# Designing a minibinder against a DUF3237 domain-containing protein

The target is a DUF3237 domain-containing protein from Nitrososphaerota.

Target sequence: MGLGEKLFEEVGKITNFKVVKVHPLEGITTEISFASDVRGIGRFPSGKNLASGTMTRYPHGIIDATWQGTLTTENDEQFVWWSHEKGKVLQGGKINGLNIVTGFTNSQNLSWMNTLIIVVELAASVNSDEFCAVAYEWSEKDG

Starting binder: MTREEFIKGQKEQLELLIKETEEYIEEKKKEKESSSNPEKIQAEIEFLESNLELLKQQLKELE

All structures and outcomes here are computed predictions, untested by experiment.

## Trial 1: p.Arg3Pro and p.Phe6Arg

Placed in the starting binder, our first baseline, p.Arg3Pro and p.Phe6Arg seem unfavorable to predicted binding. Binder Arg3 originally hydrogen-bonds to the backbone of target Asn127, while Phe6 rests against target Ile14, Phe17, Ser128 and Asp129. The variant cannot be placed reliably. Losing the hydrogen bond or putting charge on a partly nonpolar patch could be responsible.

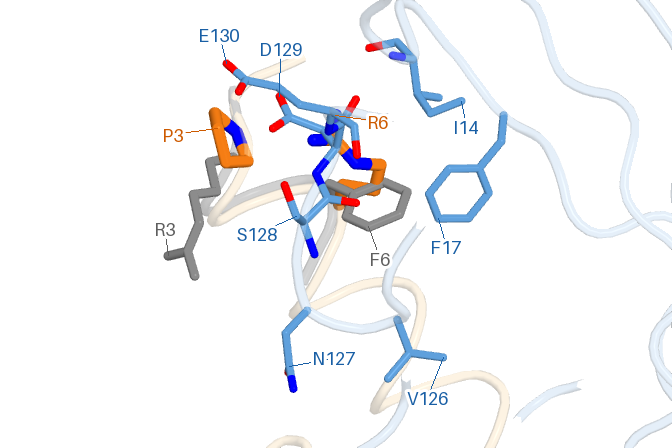
Swaps p.Arg3Pro and p.Phe6Arg laid onto the earlier pose, with old side chains gray, new ones orange, and target residues, including Ile14, Phe17 and Asn127, blue. Only one of the repeated predictions is pictured each time, with dashes for its possible hydrogen bonds; the description keeps to bonds found in a majority of the models.

## Trial 2: p.Asn51Met

With p.Asn51Met, predicted binding weakens. Asn51, in the binder's second helix, lies against target Pro59, but the variant's pose is uncertain. Methionine may be too long or too nonpolar for this spot.

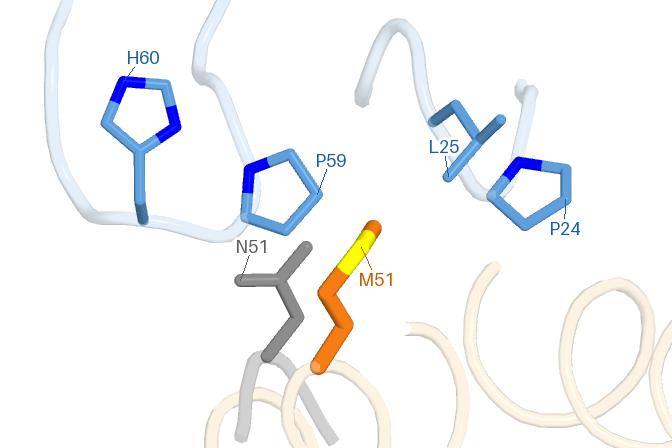
The p.Asn51Met swap near target Pro24, Pro59 and His60.

## Trial 3: p.Thr2Tyr and p.Gln58Asp

Together, p.Thr2Tyr and p.Gln58Asp give a poorer predicted binder than the baseline. Binder Thr2 only grazes target Asp129, as binder Gln58 does target Arg57 and Val89. With no dependable pose for the variant, these faint contacts leave the loss unexplained.

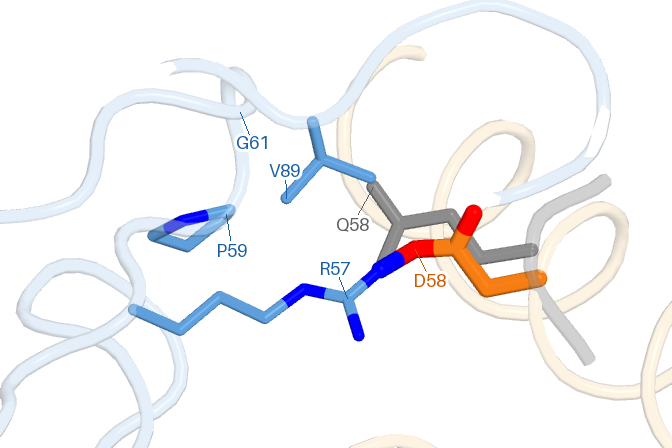
The p.Gln58Asp swap near target Arg57, Pro59 and Val89.

## Trial 4: p.Gln13Arg

Should the binder carry p.Gln13Arg, its affinity is expected to fall. Gln13, in the first helix, sits against target Val19 and Ile28. The variant's placement is unclear, but a longer, charged side chain plausibly suits these nonpolar strand residues poorly.

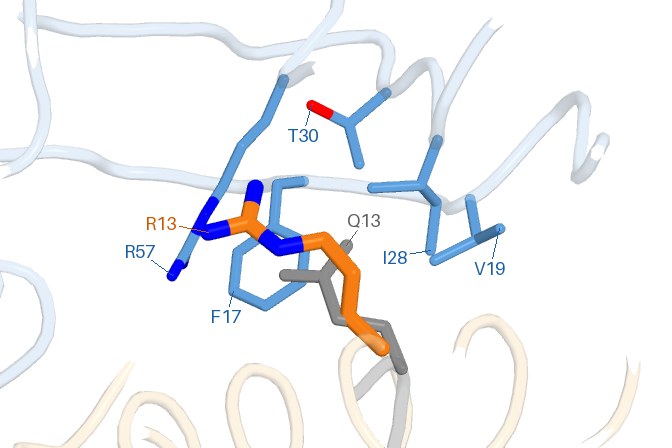
The p.Gln13Arg swap near target Val19, Ile28 and Arg57.

## Trial 5: p.Leu17Met and p.Thr21Ala

The variant with p.Leu17Met and p.Thr21Ala is predicted to bind worse. Binder Leu17 nestles against target Val22, Gly27 and Ile28, and Thr21 brushes target Pro24. No trustworthy pose emerges afterward. Flexible methionine may fit less well than leucine, though either swap could be responsible.

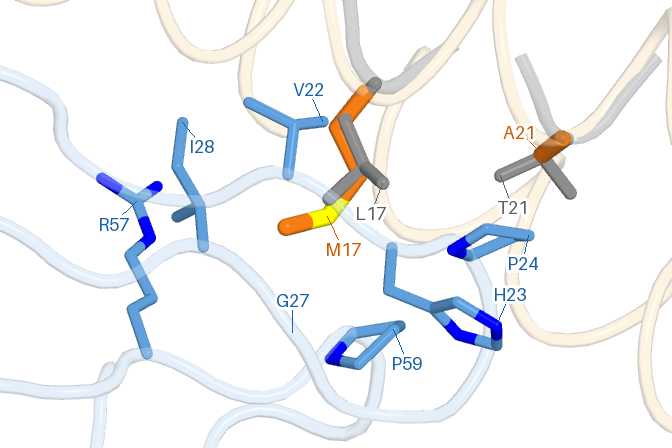
Swaps p.Leu17Met and p.Thr21Ala near target Val22, Pro24 and Ile28.

## Trial 6: p.Leu17Gln and p.Phe47Tyr

As for p.Leu17Gln with p.Phe47Tyr, modelled binding is much like the baseline's. Binder Gln17 keeps only target Ile28 among leucine's partners, while Tyr47 meets target Leu25 just as phenylalanine does. The contacts do not explain why the reduced packing is tolerated. Neither swap is kept.

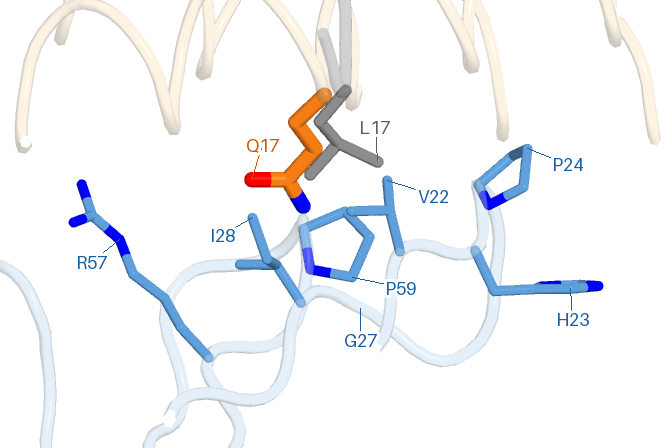
The p.Leu17Gln swap near target Val22, Gly27 and Ile28.

## Trial 7: p.Leu54Ser and p.Glu61Asp

It seems that p.Leu54Ser and p.Glu61Asp, both in the second helix, are highly favorable to predicted binding. Binder Leu54 hardly reaches target Pro59 and His60, whereas serine hydrogen-bonds to the Pro59 backbone. Binder Asp61 retains glutamate's hydrogen bonds to target Gly92 and Asn127 but drops the one to Gly93. Elsewhere, binder Gln58 gains a hydrogen bond to the target's Pro59 backbone, and binder Glu63 settles against target Asn127.

Shorter side chains may let this helix sit closer to the target's loops, although neither swap can be credited alone. Both enter the baseline.

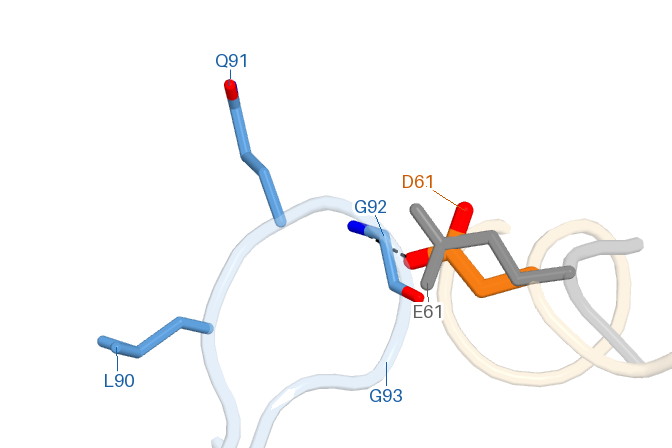
The p.Glu61Asp swap near target Gln91, Gly92 and Gly93.

## Trial 8: p.Leu16Ala

With p.Leu16Ala, predicted binding holds steady. Binder Leu16 leans on target Val22, which alanine scarcely reaches, and binder Met1 loses contact with target Ile14. These contacts appear dispensable, but the baseline keeps leucine.

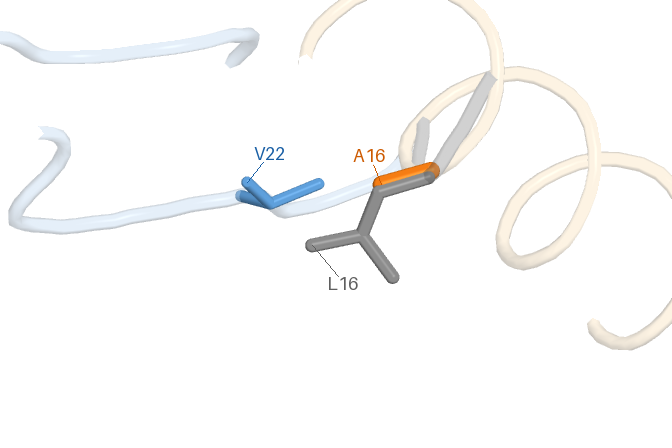
The p.Leu16Ala swap beside target Val22.

## Trial 9: p.Leu16Phe and p.Glu63Ala

Introducing p.Leu16Phe and p.Glu63Ala yields a poorer predicted binder. Phe16 preserves the contact with target Val22, but the binder's last residue, now Ala63, loses its packing and backbone hydrogen bond with target Asn127. Binder Met1 also leaves target Ile14 and Thr15. These losses may outweigh binder Gln10's new contacts with target Arg57 and Val126.

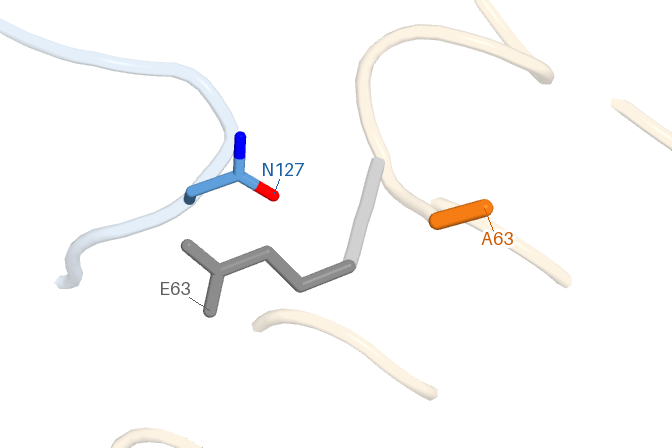
The p.Glu63Ala swap beside target Asn127.

## Trial 10: p.Gln10Phe and p.Glu63Asn

Should the binder carry p.Gln10Phe and p.Glu63Asn, its computed affinity falls sharply. In the baseline, Gln10 lightly touches target Phe17, Arg57 and Val126, and Glu63 holds target Asn127. The variant has no reliable placement. A bulky ring may crowd the interface, or the tail may lose its hold; this trial cannot separate the two.

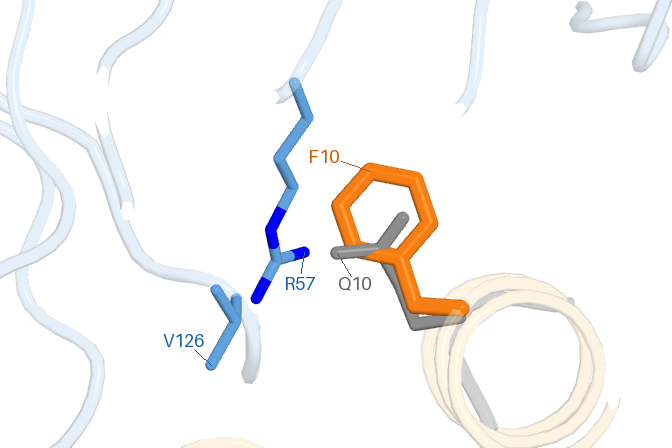
The p.Gln10Phe swap near target Arg57 and Val126.

## Trial 11: p.Glu20Val

The p.Glu20Val variant is predicted to bind about the same. Binder Glu20 lies against target Pro24, whereas valine only skims Pro24 and Val22. Binder Met1 again loses target Ile14. Position 20 seems peripheral, and the swap is not kept.

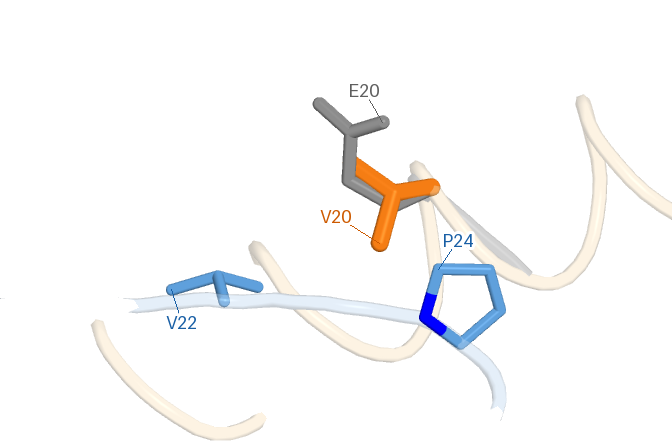
The p.Glu20Val swap near target Val22 and Pro24.

## Trial 12: p.Leu55Tyr

As for p.Leu55Tyr, the binder is predicted to hold the target more tightly. Leu55, in the second helix, contacts target Pro59. Tyrosine keeps that contact and also reaches target Pro24 and Gly27, pressing against them and hydrogen-bonding to their backbones. Binder Leu14 now meets target Ile28, and binder Thr21 and Leu48 meet target Pro24.

Tyrosine probably suits this site because its ring complements prolines while its hydroxyl satisfies exposed backbone. It joins the baseline.

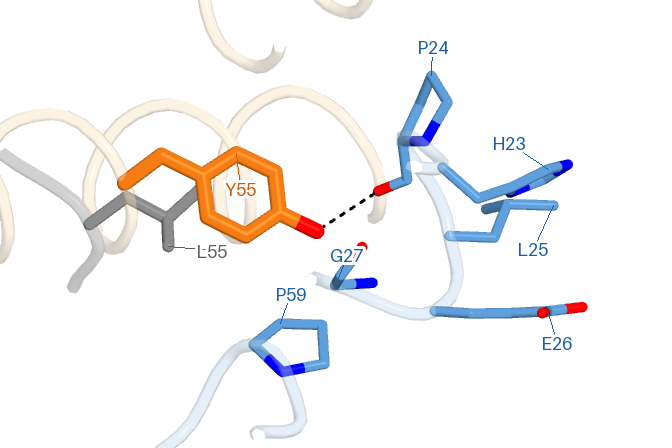
The p.Leu55Tyr swap near target Pro24, Gly27 and Pro59.

## Trial 13: p.Thr2Val

Placed in the baseline, p.Thr2Val seems unfavorable to predicted binding. Both residues merely brush target Asp129, but neighboring binder Met1 loses its contact with target Thr15. Threonine's hydroxyl can cap the start of a helix, so valine may loosen this end of the binder.

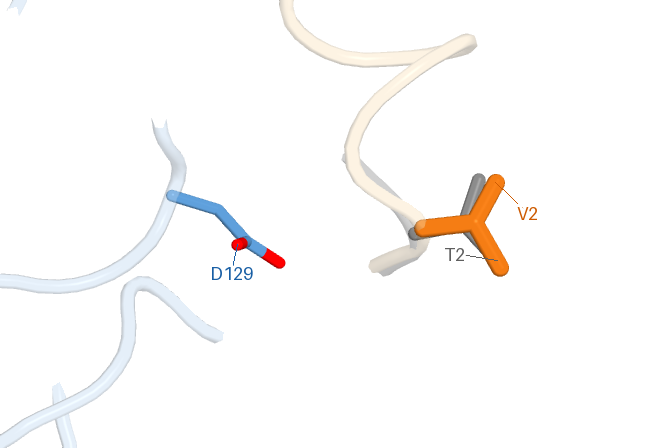
The p.Thr2Val swap beside target Asp129.

## Trial 14: p.Asn51Tyr and p.Gln58Glu

With p.Asn51Tyr and p.Gln58Glu, modelled binding weakens greatly. In this baseline, Asn51 hydrogen-bonds to target His60 and the Pro24 backbone; tyrosine retains only the packing against target Pro59. Binder Glu58 forms a salt bridge with target Arg57, replacing glutamine's hydrogen bonds to Arg57 and the Pro59 backbone. Binder Leu14 and Leu17 lose packing, while Glu20 gains some. The new charge pair apparently cannot offset the combined losses.

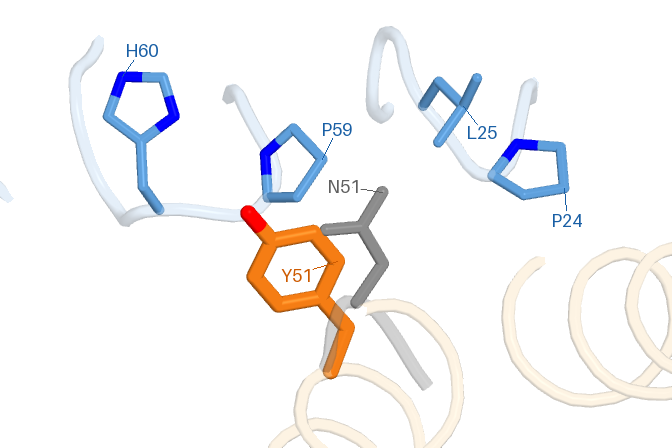
The p.Asn51Tyr swap near target Pro24, Pro59 and His60.

## Trial 15: p.Leu62Val

Introducing p.Leu62Val gives a better predicted binder than the baseline. Leu62, in the binder's tail, rests on target Val126, while valine only grazes Val126 and Asn127. Binder Phe6 now reaches target Val126, Ser54 meets target His60, and Asp61 regains a hydrogen bond to the target's Gly92 backbone, lost in trial 12.

In exchange, binder Gln10 loses a hydrogen bond to target Val126, and binder Tyr55 and Gln58 lose some packing. The smaller side chain may let the interface settle more comfortably. Val62 is carried forward.

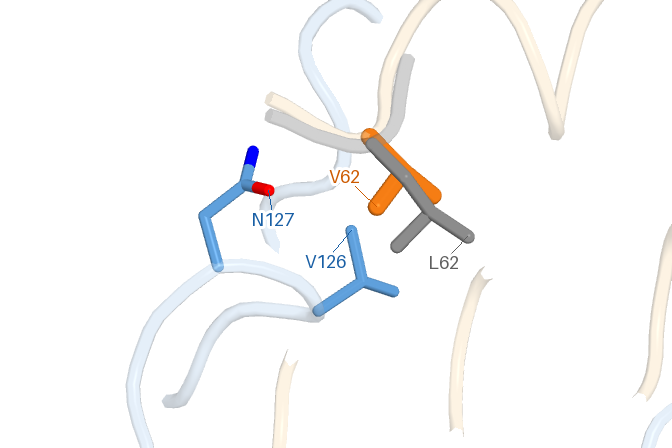
The p.Leu62Val swap near target Val126 and Asn127.

## Trial 16: p.Asn51Gly

Should the binder carry p.Asn51Gly, its affinity is expected to fall steeply. Glycine gives up the hydrogen bonds to target Pro24 and His60 and the packing against Pro59. Binder Leu14, Leu17 and Tyr55 also lose contacts, although Gln10 and Val62 close on target Val126. Asparagine's amide probably ties the target's loops to the binder, and glycine may also destabilize the helix.

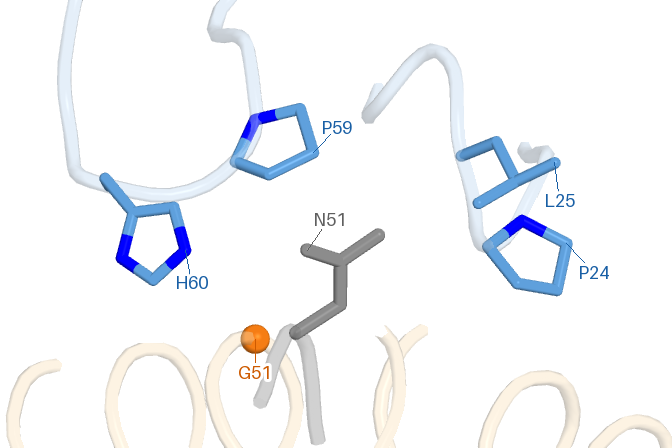
The p.Asn51Gly swap near target Pro24, Pro59 and His60.

## What this target wants from a binder

The best design carries p.Leu54Ser, p.Leu55Tyr, p.Glu61Asp and p.Leu62Val. It is predicted to bind far better than the start, with a confidently modelled interface.

Final binder: MTREEFIKGQKEQLELLIKETEEYIEEKKKEKESSSNPEKIQAEIEFLESNLESYKQQLKDVE

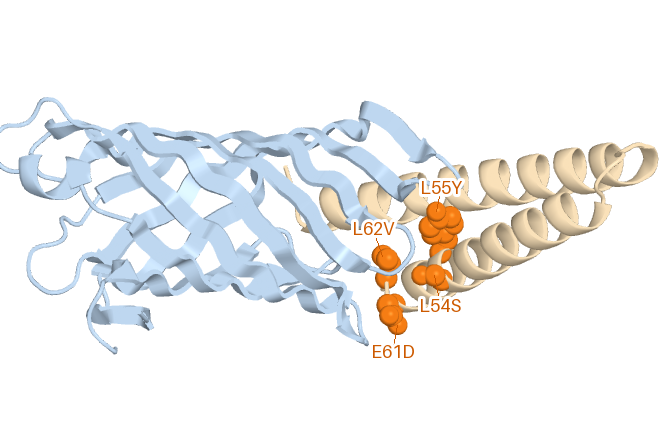
The final complex, with the target pale blue, the binder pale orange, and side chains that differ from the start as orange spheres.

The predictions favor a second helix that hydrogen-bonds to the target's Pro24 and Pro59 loops. The clearest cases are a compact amide at binder position 51 and a hydroxyl-bearing ring at 55, supported by Ser54 and Gln58. Toward the binder's tail, they favor the smaller Val62 and, tested only alongside Ser54, Asp61.

On the first helix, nonpolar Phe6 and Leu17 cover the patches around target Phe17 and Ile28, though glutamine at 17 is tolerated alongside Tyr47. Binder positions 16 and 20 accept smaller side chains without gain.

The predictions argue against replacing binder Asn51, putting arginine at 13 or removing the hydroxyl at 2. Changes at binder positions 3, 6, 10, 21, 58 and 63 also warrant caution, although that evidence comes only from paired swaps.